The target is a putative pterin-4-alpha-carbinolamine dehydratase from Bacteroidota.

Target sequence: MTISALNTDRITNYKPKTKHPKTMWEEQDNQLIRTFSFADFSEAFAFMTRVALIAEKMDHHPWWSNVYNEVVIKLSTHDAGNKVTDKDHALAAEIDKLMSK

Starting binder: QSKDFKFNFKIDGKEKEYSAEEFLKALIKYAKKQGEDLTLEKLLELIEEMMKENPPNEYEKFKEALKQ

All structures and binding outcomes here are computed predictions, untested by experiment.

## Step 1: L40S and L43P

Swapping in L40S and L43P is predicted to diminish binding sharply. Both leucines, on the binder's second helix, rest against target Leu53, and without them no reliable complex emerges. Serine gives up hydrophobic surface and proline can break a helix, so either could be responsible.

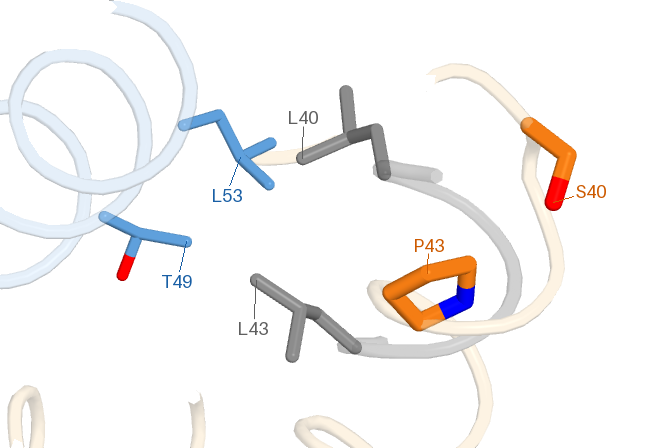
L40S and L43P overlaid on the earlier pose, with old side chains gray, new ones orange, and target Thr49 and Leu53 blue. These views use one predicted model apiece and draw its polar contacts as dashes; the text counts only contacts that most of the models share.

## Step 2: I47V and P55Y

The calculation favors I47V with P55Y, making this the running best. In helix 2, Ile47 only grazes target Phe45, whereas the smaller Val47 settles against it. Binder Met51 also gains target Phe41 and Phe45, suggesting a closer hydrophobic fit. Loop position 55 has no lasting contact before or after, though either swap could contribute.

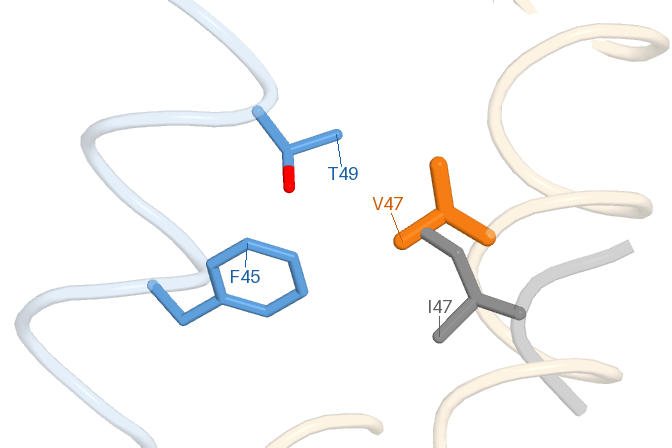
I47V beside target Phe45 and Thr49.

## Step 3: K3F and K61I

Together, K3F and K61I are predicted to be very harmful. Binder Lys3 makes a backbone hydrogen bond with target Tyr68, while Lys61, in helix 3, forms a salt bridge with target Asp40 and touches Glu43. The variant cannot be placed confidently, perhaps because isoleucine offers this acidic patch no positive charge.

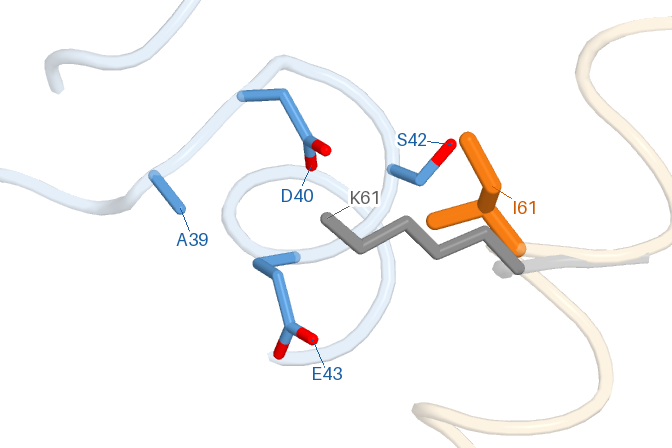
K61I overlaid on the earlier pose, near target Asp40, Ser42 and Glu43.

## Step 4: K3S and F23A

K3S plus F23A is predicted to boost binding, and both join the running best. Ser3 loses the bond to target Tyr68 and merely brushes Val67. In helix 1, Ala23 gives up the contact with target Phe45, which binder Met50 now reaches. Removing the bulky ring may let neighboring side chains fit better.

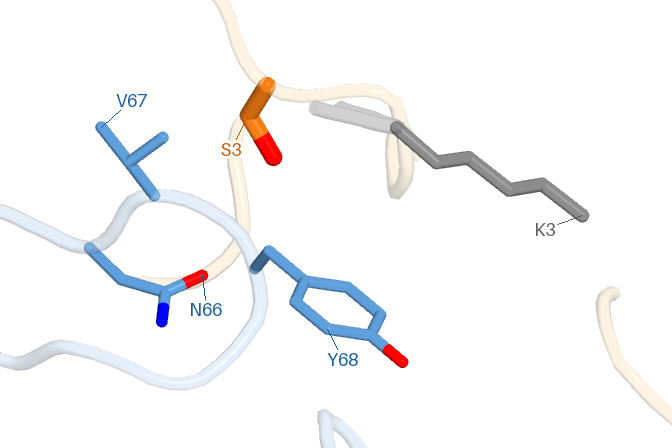
K3S near target Val67 and Tyr68, with the old binder overlaid on the new pose.

## Step 5: M50L and Q68D

The pair M50L and Q68D is strongly disfavored by the calculation. In helix 2, branched Leu50 loses the hold that flexible methionine has on target Phe45. At the binder's tail, Gln68's backbone hydrogen bond to target Lys101 gives way to a faint touch between Asp68 and target Arg50. Either loss could matter.

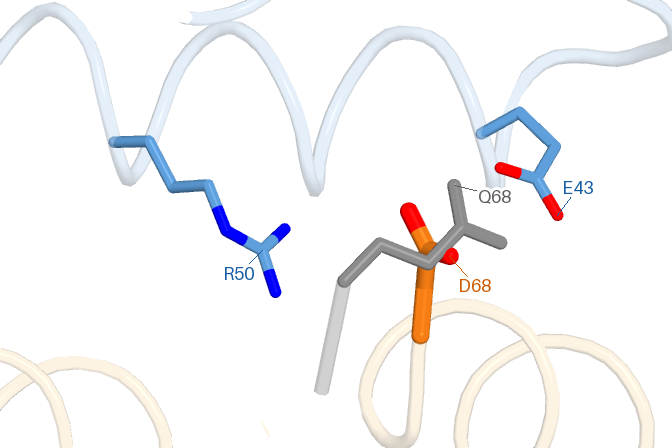
Q68D beside target Glu43 and Arg50.

## Step 6: E21A and A65Q

E21A and A65Q are predicted to be harmless but bring no gain, so neither is kept. In helix 1, Ala21 touches target Trp64 just as glutamate does, suggesting the charge is dispensable. In helix 3, the longer Gln65 retains target Glu43 and adds Ala46.

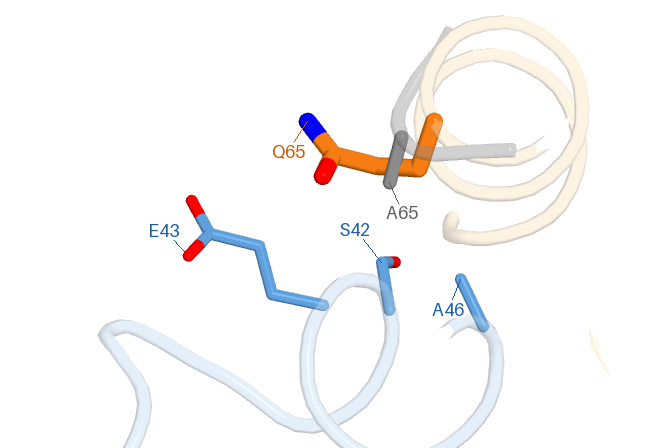
A65Q beside target Ser42, Glu43 and Ala46.

## Step 7: E21S and L43I

With E21S and L43I, predicted binding is about unchanged, and the running best stands. Ser21 still meets target Trp64. Ile43 loses target Thr49 but keeps Leu53, so a similarly sized hydrophobic side chain seems adequate there.

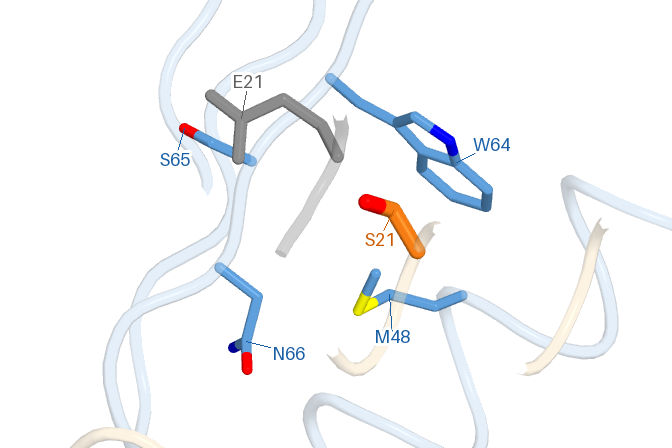
E21S near target Met48, Trp64 and Asn66.

## Step 8: S3L and L24W

The calculation heavily disfavors S3L with L24W. Ser3 hardly engages the target, but Leu24, in helix 1, nestles among target Phe45, Met48, Thr49, Ala52 and Trp64. The variant finds no convincing placement, plausibly because tryptophan overfills this pocket.

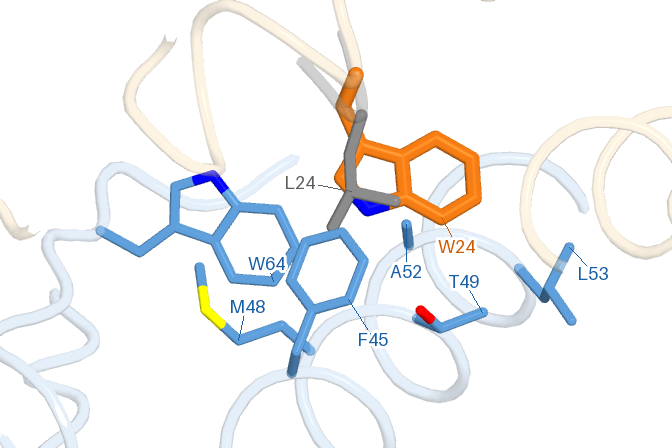
L24W among target Phe45, Met48, Thr49, Ala52 and Trp64.

## Step 9: S3K and E21I

S3K and E21I come out neutral in the calculation and are not retained. Lys3 restores the backbone bond to target Tyr68, and Ile21 reaches target Met48 and Ser65 as well as Trp64. However, binder Ala20 loses target Met48 and Asn66, and binder Leu24 loses Trp64, so gains and losses may cancel.

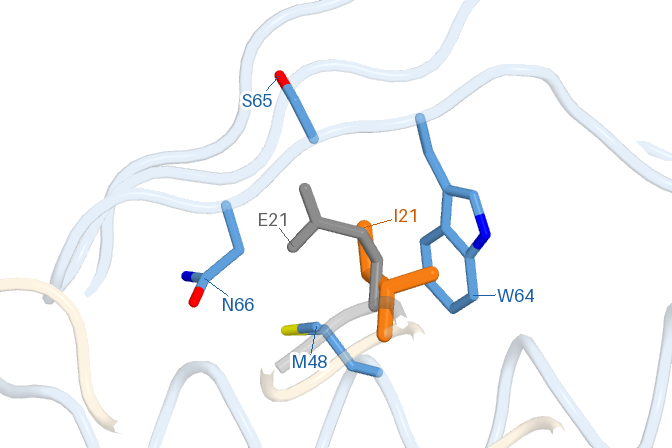
E21I beside target Met48, Trp64 and Ser65.

## Step 10: S2V and M50L

Combining S2V with M50L is predicted to diminish binding greatly. Binder position 2 only skims the target either way, while Leu50 again loses target Phe45. Two poor results sharing that loss implicate M50L, although it is not tested alone.

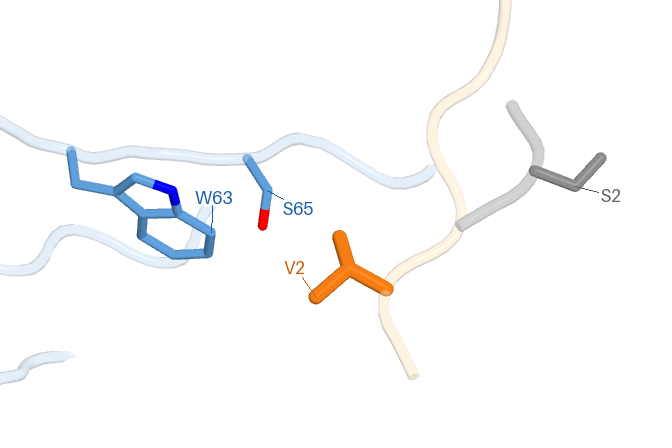
S2V near target Trp63 and Ser65, with the old binder overlaid on the new pose.

## Step 11: L43V and L66D

L43V and L66D are predicted to do serious harm. In the running best, Leu43 touches target Thr49 and Leu53, and Leu66, in helix 3, covers target Ala46. The variant has no dependable pose. Valine may be too short, or aspartate may bring charge onto a nonpolar surface.

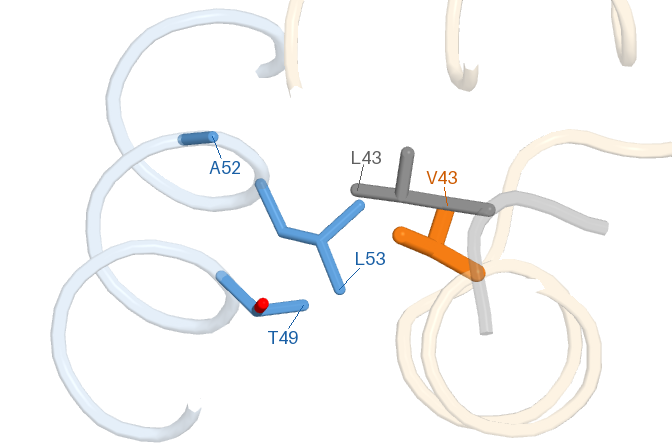
L43V near target Thr49, Ala52 and Leu53.

## Step 12: M51H and F62W

M51H with F62W is disfavored by the calculation. In helix 2, the more polar His51 keeps target Phe45 but loses Phe41. In helix 3, Trp62 retains target Phe45 and Ala46, loses Ser42, and hydrogen-bonds to Thr49. The new bond apparently fails to repay the lost packing.

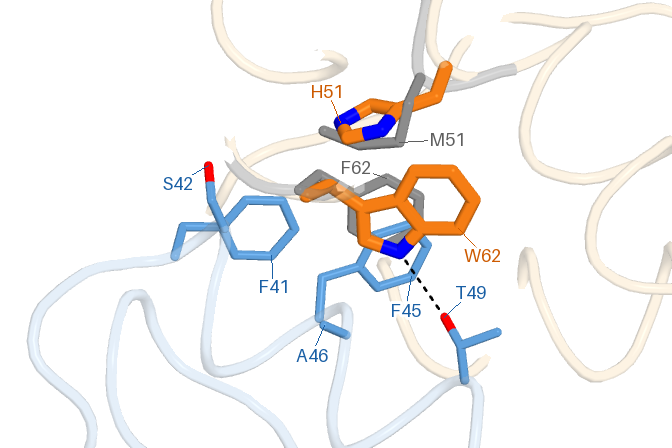
M51H and F62W near target Phe41, Phe45, Ala46 and Thr49.

## Step 13: L24H and K32R

Predicted binding falls steeply with L24H and K32R. In helix 1, Arg32 preserves the salt bridge to target Glu56, which casts suspicion on His24. It hydrogen-bonds to target Thr49 but loses Trp64, and a polar ring probably suits this largely hydrophobic pocket poorly. Binder Glu58 also loses its backbone bond to target Ser42.

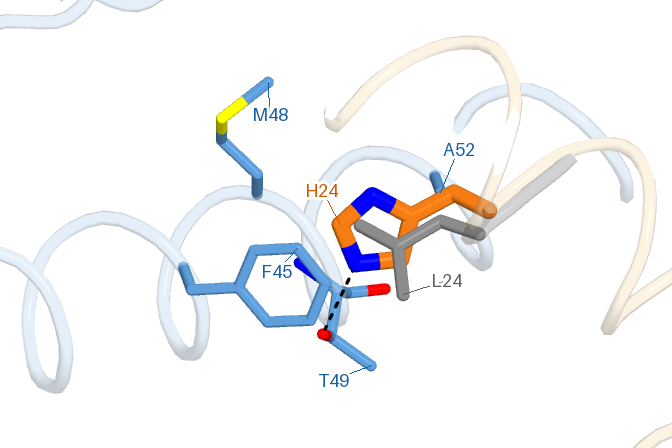
L24H among target Phe45, Met48, Thr49 and Ala52, with the old binder overlaid on the new pose.

## Step 14: E58R

On its own, E58R is predicted to be helpful, and it enters the running best. This loop position makes the same backbone hydrogen bond to target Ser42 before and after, so contacts do not explain the gain. A positive charge may better complement target Asp40 and Glu43.

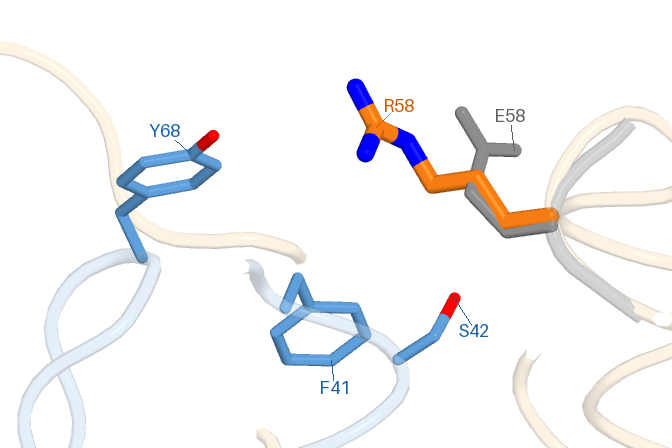
E58R near target Phe41, Ser42 and Tyr68.

## Step 15: L66I

The single swap L66I is predicted to be highly harmful. Ile66 keeps target Ala46 and the backbone bond to Arg50 but loses Thr49. Farther away, binder Met51 slips off target Phe41, and binder Lys61 loses its packing against target Asp40. Branching closer to the backbone may shift how helix 3 sits.

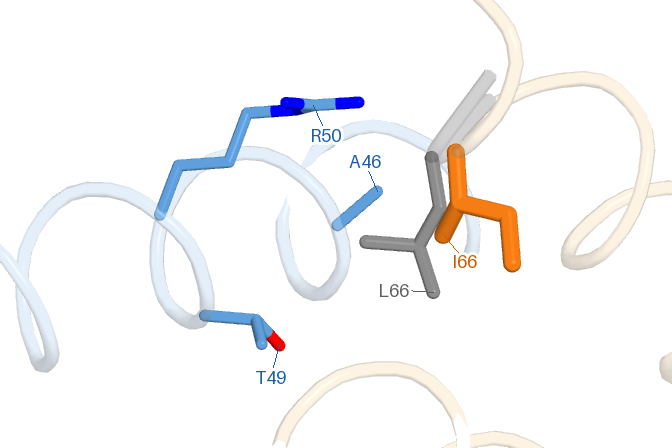
L66I beside target Ala46, Thr49 and Arg50.

## Step 16: F5M and F9A

F5M and F9A are favored by the calculation and are both kept. Loop residue Met5 lies against target Phe41 and Tyr68, as phenylalanine does, while strand position 9 has no persistent target contact in either form. The contacts leave this gain unexplained.

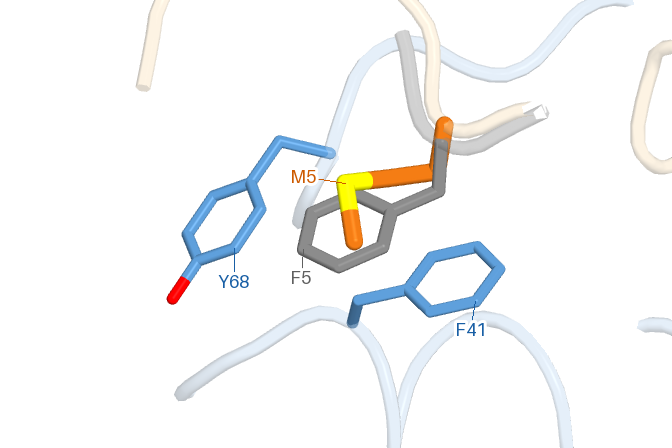
F5M beside target Phe41 and Tyr68, with the old binder overlaid on the new pose.

## The resulting design

The overall best carries K3S, F5M, F9A, F23A, I47V, P55Y and E58R, and the calculation strongly favors it over the start.

Final binder: QSSDMKFNAKIDGKEKEYSAEEALKALIKYAKKQGEDLTLEKLLELVEEMMKENYPNRYEKFKEALKQ

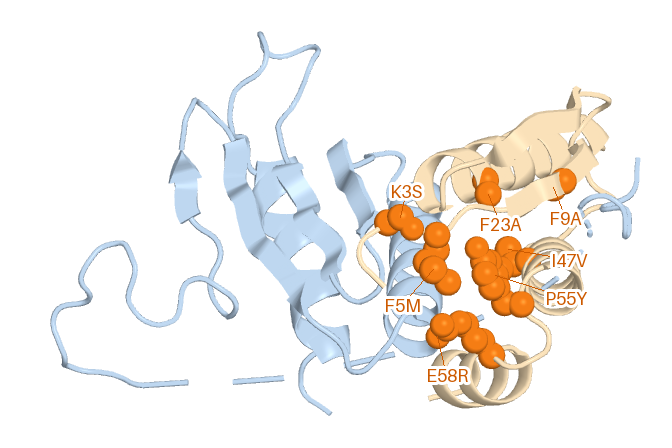
The final complex, with the target pale blue, the binder pale orange and side chains changed from the start as orange spheres.

## What this target wants

The predictions favor a closely fitted hydrophobic face against the target helix bearing Phe41, Phe45, Ala46, Thr49 and Leu53. On the binder, that means leucine at 24 and 66, flexible methionine at 50 and 51, compact Val47, aromatic Phe62, and leucine-sized side chains at 40 and 43. Of these, only Leu66 is supported by an isolated swap.

At the edges, the predictions favor positive binder residues: Lys61 against target Asp40 and Glu43, Lys32 against target Glu56, and arginine over glutamate at 58. Binder position 21 accepts small, polar or hydrophobic side chains.

The disfavored designs, mostly paired swaps, suggest avoiding bulky or polar rings at binder position 24, leucine at 50, isoleucine or aspartate at 66, proline in helix 2, loss of charge at 61, and possibly large hydrophobic residues at 3. Designs that trade nonpolar packing for new hydrogen bonds to target Thr49 also fare worse in the predictions.